# Designing a nanobody against the cold-shock protein CspA

The target is CspA from Nitrososphaerota, a protein with a cold-shock DNA-binding domain. The site of interest is a sheet of β-strands displaying aromatic side chains, bordered by loops rich in charged residues. The binder is a nanobody, and both chains are numbered sequentially as shown. All structures and binding effects described here come from computation rather than experiment.

Target sequence: MPNFCMILSLYAQLMVYTWCFLRNFNMETGTVKWFNQRKGFGFIEREGEAKDLFVHQTEVEGNIRDGDKVEFDIGESEKGPNATKVKRVE

Starting nanobody: QVQLVESGGGLVQAGGSLRLSCTASGRTSSIALIAWFRQAPGKEREFLATVWWEDGSTYYMDSVKGRFTISRDKGKNTVYLQMDSLKPEDTAVYYCTAIFEDDYDADYWGQGTQVTVSS

A model of the two together, with the target as the first chain:
């Protein structure tokens, strides 16, 4: 029979795996349709999606420009989805 | 060519409300969105909120979410910013700007309207 220490270690490993899986599950990819550098916002388009996602520079890690490939999380709000934690992927 | 005119600014006590208007004239058929910015003395221009022209969807910065409401009236070519629970920190010149469907880098701004919130 597994001892108590082995059972706790397995739970700890499962908790880490579940956390990593849930974090990555929310990530999506898309292409910067346009980003206005002076105004600090733009839009991300996604393959197969009709509605583009708004992005503000405070949600951008580093810099993005028109045509960049990006990864991001989908934000939820009363006004509709927007992109968060946006970063360029290459 | 497009012209943007802000109005509705003024002096108001803390806790009060104001409604700003931004009226577009000229070539308005290709407007994709209208956004509100403000600039307080000694600070850089700050983005506040935007509304999509076609479907009326909105986005708000956290600093104004729950206190400010942006809306548009396509029939009057006007965007509104309803400002509630105003604080002295909201004192600034408020500007509207437009983004066009065929020119995302366009640099059209109104002349601004002063909002002063007294303590």

The target's aromatic patch consists of Trp34, Phe41, Phe43, Phe54 and His56. The starting nanobody covers it with framework residues and its three binding loops, CDR1, CDR2 and CDR3. CDR3 also meets the target loop carrying Arg38 and Lys39, while CDR2 reaches target Lys51. Each round applies one or two swaps to the current lead, the best design so far, and is judged against it.

Round 1. The CDR2 swap Y59E is predicted to bind worse. Binder Tyr59 rests against target Phe54 and Asn82, and with glutamate there the nanobody can no longer be placed reliably. A charged carboxylate is probably a poor substitute for a ring beside phenylalanine. The starting design remains the current lead.

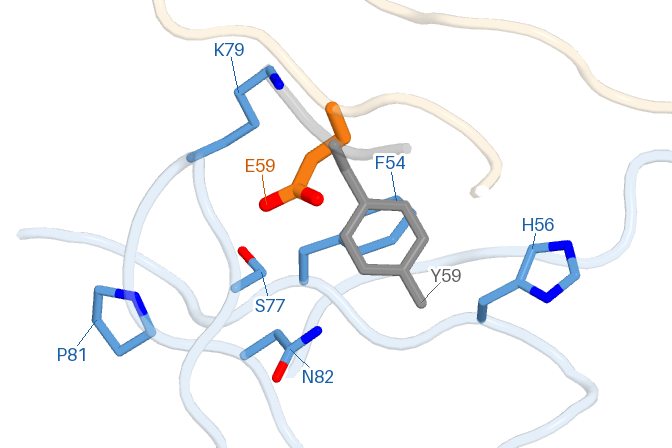
Y59E, with the old side chain in gray, the new one in orange, and target residues including Phe54, His56 and Asn82 in blue. Each close-up shows one of several predicted models, with close polar atoms joined by dashes; a bond that most other predictions lack is treated as absent in the text.

Round 2. D105N, in CDR3, ranks about the same. Binder Asp105 makes a backbone hydrogen bond to target Arg38, whereas asparagine only grazes target Phe35 and Asn36. The negative charge here seems to matter little, and the swap is not kept.

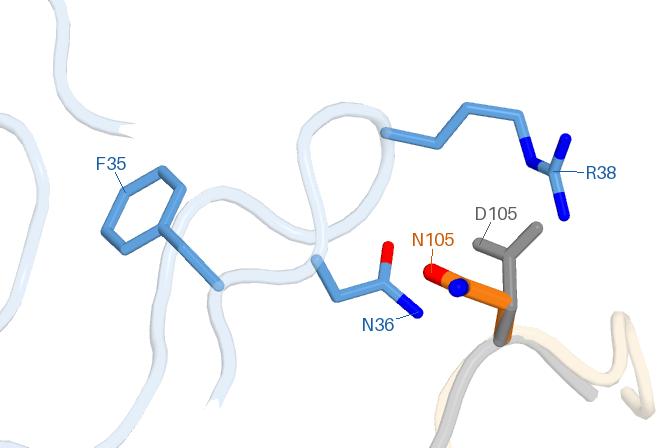
D105N beside target Phe35, Asn36 and Arg38.

Round 3. With E54S in CDR2, predicted binding is essentially unchanged. Neither glutamate nor serine at this binder position stays in contact with the target, so there is presumably little to gain or lose. The binder keeps Glu54.

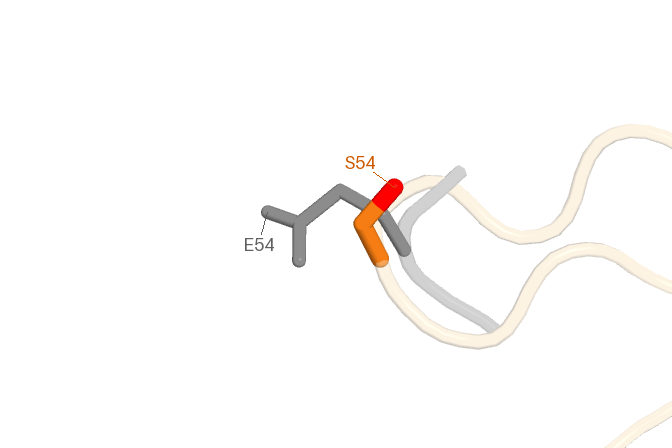
E54S, with no target residue near enough to draw.

Round 4. A32Y, in CDR1, is predicted to stabilize the complex. Binder Ala32 has no lasting contact with the target, but tyrosine reaches target Trp34 and Phe43. The larger ring likely covers aromatic surface that a methyl group cannot reach. This design becomes the current lead.

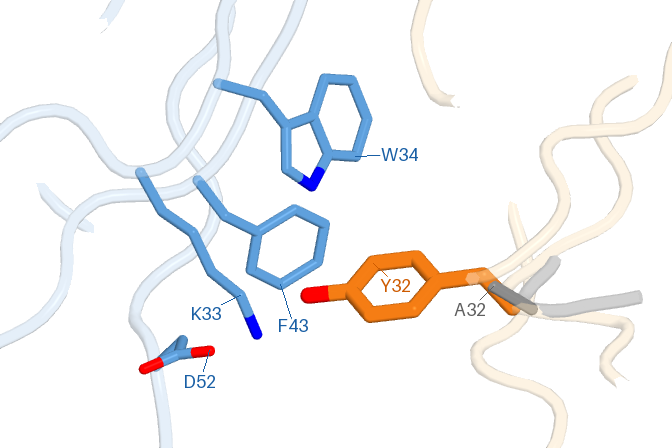
A32Y with target Lys33, Trp34, Phe43 and Asp52.

Round 5. The CDR2 swap D55W leaves the ranking about level. Binder Asp55 forms a salt bridge with target Lys51; tryptophan lies against that lysine instead, and binder Asp105 picks up a backbone hydrogen bond to target Arg38. The new contacts may roughly repay the lost charge pair. Asp55 stays.

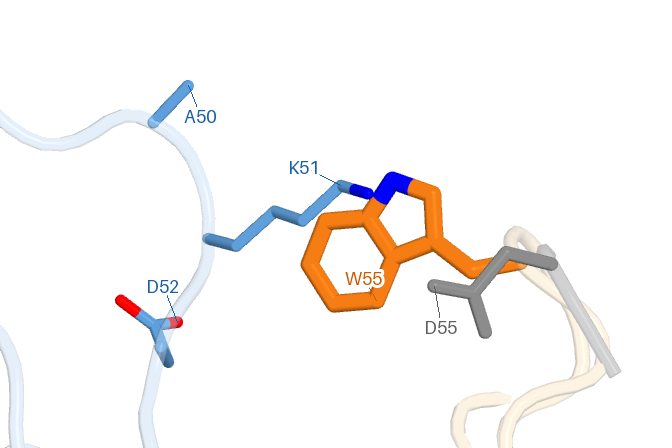
D55W next to target Ala50, Lys51 and Asp52.

Round 6. Y32R in CDR1 and D107G in CDR3 together rank far lower. They remove the ring that meets target Trp34 and Phe43 and the carboxylate that pairs with target Arg38, and no dependable binding arrangement emerges. Either loss could be responsible, and both swaps are discarded.

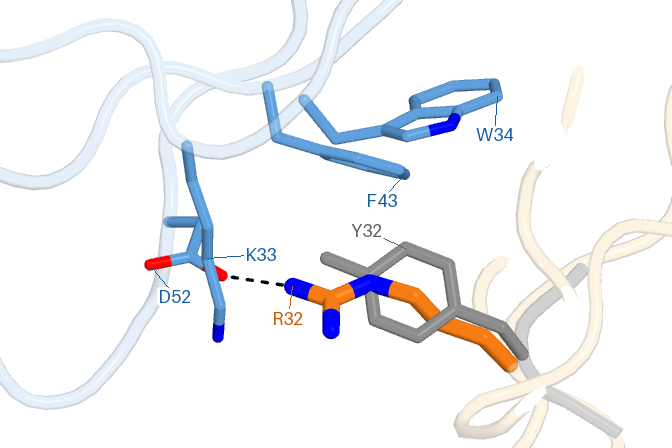
Y32R among target Lys33, Trp34, Phe43 and Asp52.

Round 7. Combining W52Y in CDR2 with A106W in CDR3 is predicted to destabilize the complex severely. In the current lead, binder Trp52 touches target Phe43 and Phe54, and binder Ala106 makes a backbone hydrogen bond to target Lys39. The variant's placement is uncertain. Tryptophan may crowd the target loop, or tyrosine may cover the rings less well; neither swap is kept.

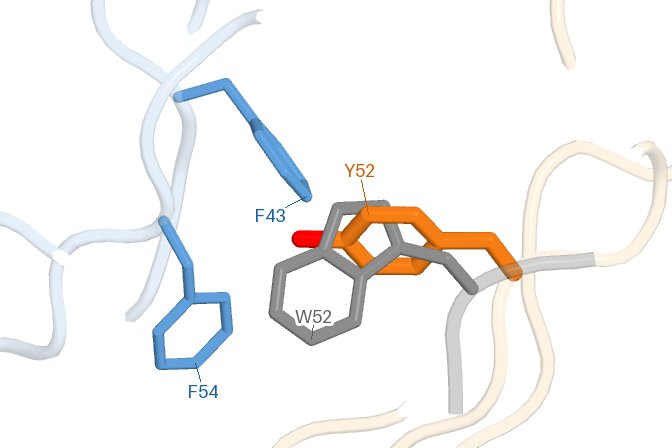
W52Y beside target Phe43 and Phe54.

Round 8. D107Y alone is predicted to bind far worse. Binder Asp107 lies against target Arg38 in a salt bridge, and with tyrosine the model finds no convincing fit. A neutral, bulky ring cannot form that charge pair. Its loss could also account for round 6, where the replacement is tiny. Asp107 is retained.

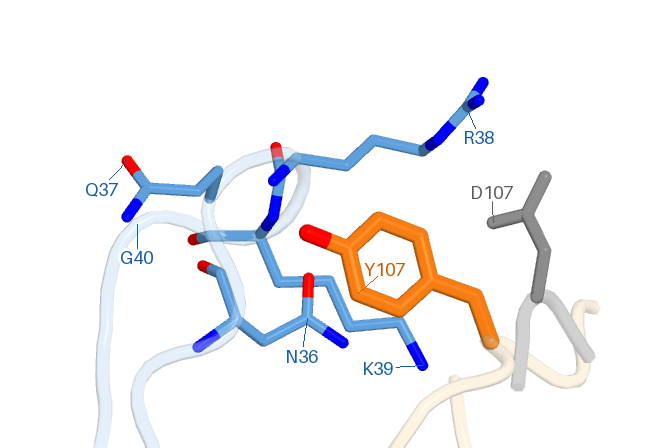
D107Y laid onto the earlier design's pose, with target residues Asn36 through Gly40.

Round 9. The CDR3 pair E101K and Y104K ranks lower. Binder position 101 has no steady contact either way, and Lys104 preserves the tyrosine's contact with target Trp34 and backbone hydrogen bond to target Asn36. Binder Leu33, however, loses touch with Trp34. Poorer coverage of that ring, or added positive charge near a basic loop, may be the cost. Both swaps are dropped.

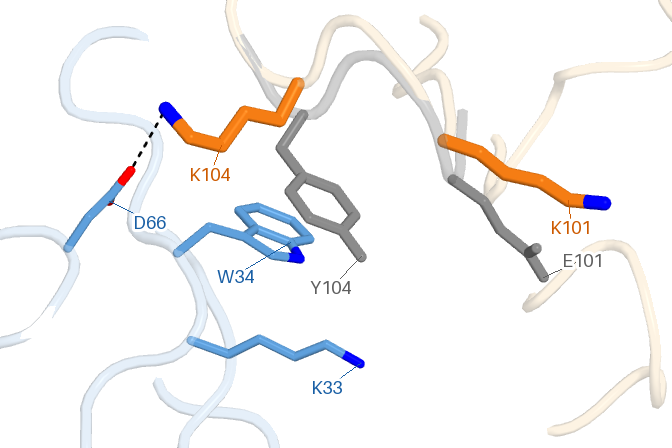
Y104K and E101K with target Lys33, Trp34 and Asp66.

Round 10. S57F, in CDR2, is predicted to bind better. Binder Ser57 hydrogen-bonds to target Lys51, while phenylalanine settles against target Lys79, Gly80 and Pro81. Nearby, binder Thr58 gains a backbone hydrogen bond to target Ser77, and binder Tyr60 loses contact with Lys79. Glycine and proline plausibly offer a good resting surface for a flat ring. Phe57 joins Tyr32 in the current lead.

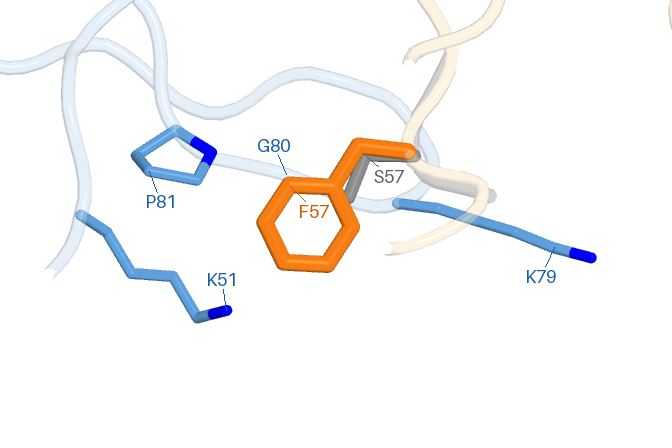
S57F with target Lys51, Lys79, Gly80 and Pro81.

Round 11. At the same position, F57R ranks lower. The ring's contacts with target Lys79 through Pro81 disappear, and arginine instead hydrogen-bonds to the backbone of target Asp52 and lies against target Lys51. Lost packing and two neighboring positive charges probably outweigh the new bond, so Phe57 stays.

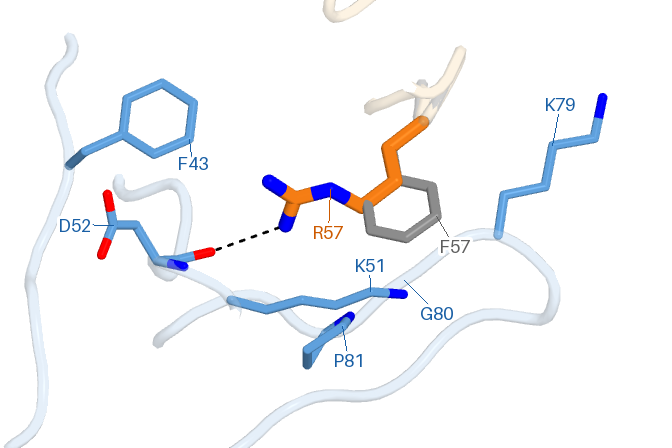
F57R with target residues including Lys51, Asp52 and Lys79 through Pro81.

Round 12. T50L, in CDR2, is predicted to destabilize the complex. Binder Thr50 touches target Phe54, and leucine touches both that ring and target Phe41. The contacts do not explain this result, a reminder that extra hydrophobic contact need not mean a better fit. Thr50 is kept.

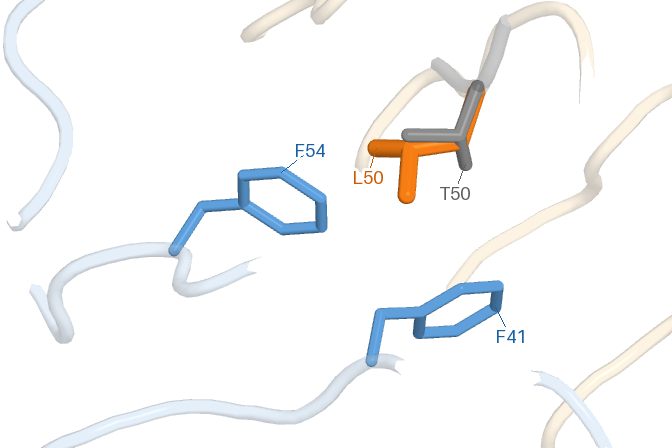
T50L beside target Phe41 and Phe54.

Round 13. With A98Y in CDR3, the nanobody is predicted to bind worse. Binder Ala98 makes a backbone hydrogen bond to target Lys39, which tyrosine merely brushes. Binder Thr58 also trades its bond to target Ser77 for contact with target Lys79. The bulky side chain may shift the backbone, and the swap is set aside.

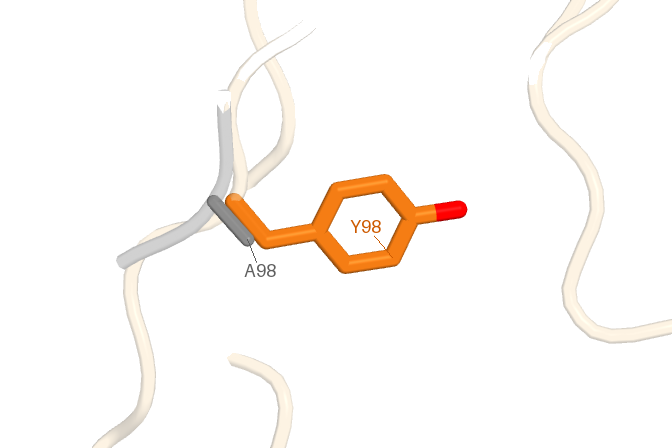
A98Y, with no target residue within drawing distance.

Round 14. Y59D in CDR2 with A106F in CDR3 ranks far lower. In the current lead, binder Tyr59 contacts target Phe54, His56 and Asn82, while binder Ala106 skims target Asn36, Arg38 and Lys39. The variant has no trustworthy placement. An acid at 59 echoes round 1 and a ring at 106 echoes round 7, but their effects cannot be separated. Neither is carried forward.

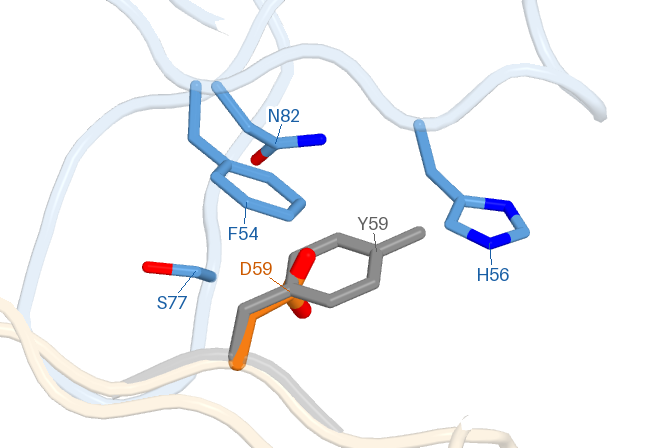
Y59D laid onto the earlier design's pose, with target Phe54, His56, Ser77 and Asn82.

Round 15. W52R in CDR2 with A106G in CDR3 ranks higher. Binder Arg52 keeps the tryptophan's contact with target Phe43 and adds a hydrogen bond to the backbone of target Asp52. Binder Gly106 replaces alanine's glancing contacts with a backbone hydrogen bond to target Lys39. Meanwhile, binder Phe57 loses target Pro81, and binder Thr58 loses its bond to target Ser77. Arginine's reach, glycine's flexibility or both may explain the gain, and both swaps enter the current lead.

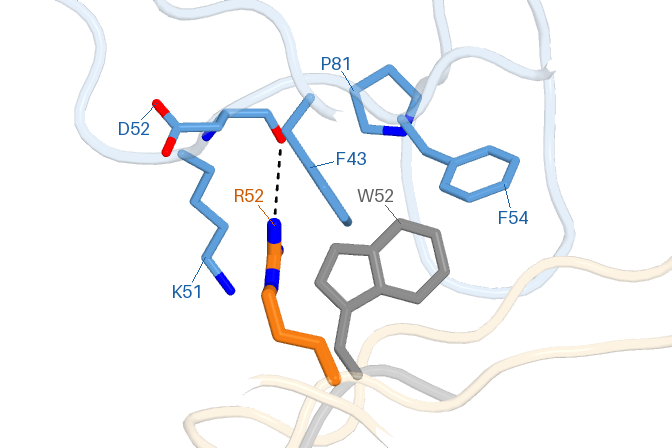
W52R with target Phe43, Lys51, Asp52, Phe54 and Pro81.

Round 16. Y59F in CDR2 plus D107L in CDR3 is predicted to bind far worse. The ring beside target Phe54 and Asn82 loses its hydroxyl, target Arg38 loses its salt-bridge partner, and the complex cannot be modelled with confidence. Round 8 makes the loss of Asp107 the likelier cause, though Y59F is untested alone. The current lead stands.

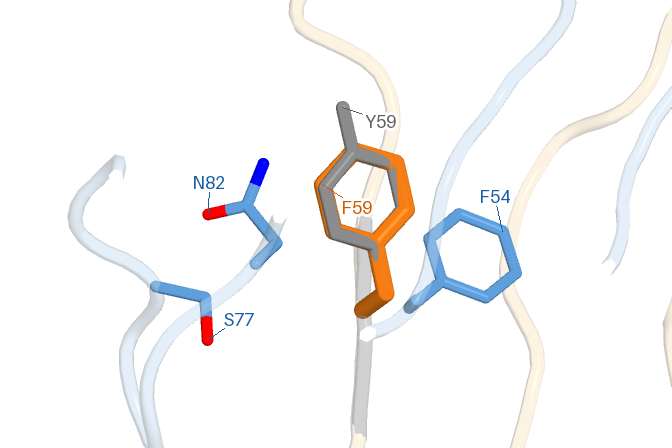
Y59F laid onto the earlier design's pose, with target Phe54, Ser77 and Asn82.

Round 17. Together, Y32L in CDR1 and F57S in CDR2 are predicted to destabilize the complex. Binder Leu32 still touches target Trp34 but misses Phe43, and Ser57 meets target Lys79 in place of Phe54 and Gly80. Binder Tyr59 gains contact with target His56, while binder Asp107 loses its packing against target Arg38. Smaller side chains probably cover the aromatic patch less fully, and neither swap is kept.

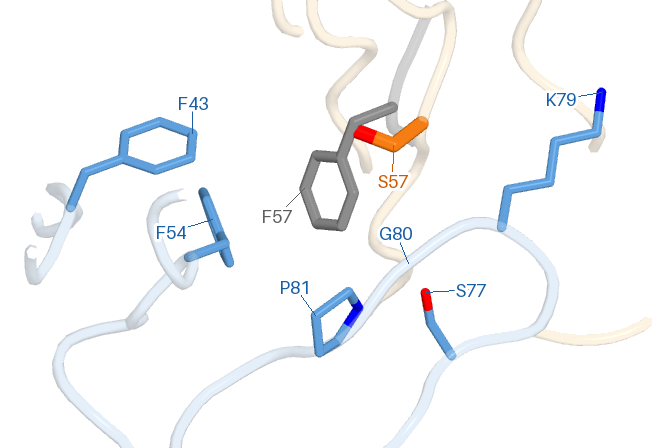
F57S with target residues including Phe54, Lys79 and Gly80.

The best design is the one from round 15, carrying A32Y, W52R, S57F and A106G. It ranks far higher than the start, and its interface is predicted with confidence.

Final nanobody: QVQLVESGGGLVQAGGSLRLSCTASGRTSSIYLIAWFRQAPGKEREFLATVRWEDGFTYYMDSVKGRFTISRDKGKNTVYLQMDSLKPEDTAVYYCTAIFEDDYDGDYWGQGTQVTVSS

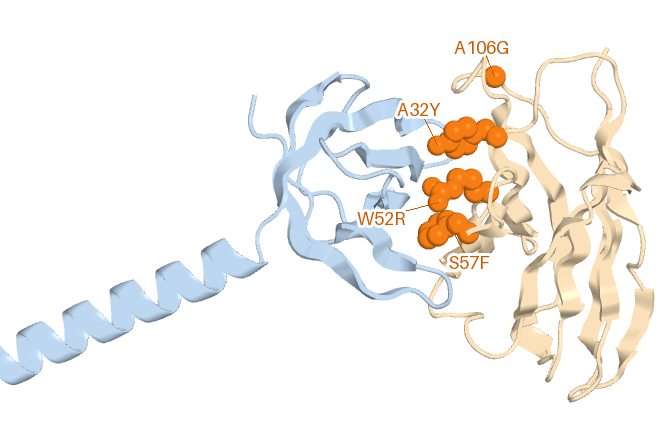
The whole final complex, with the target in pale blue, the binder in pale orange and the side chains that differ from the start as orange spheres.

The predictions favor a binder that covers the target's aromatic patch broadly. Binder Leu33, Ala35, Phe37, Phe47, Ile99 and Tyr104 provide much of that cover, although only Tyr104 is varied here, and only in a pair. Rings are preferred at binder position 32, against target Trp34 and Phe43; at 57, near target Gly80; and at 59, against target Phe54 and Asn82.

Around the patch, the predictions favor aspartate at binder position 107, paired with target Arg38, since every variant lacking it ranks far lower. They also favor a small residue at 98, threonine over leucine at 50, and Arg52 with Gly106 as a pair. Binder positions 54, 55 and 105 each tolerate the one swap tried. The choices to avoid are an acid at 59, arginine at 57 beside target Lys51, the lysine pair at 101 and 104, and bulky rings at 98 and possibly 106, where CDR3 forms backbone hydrogen bonds with target Lys39.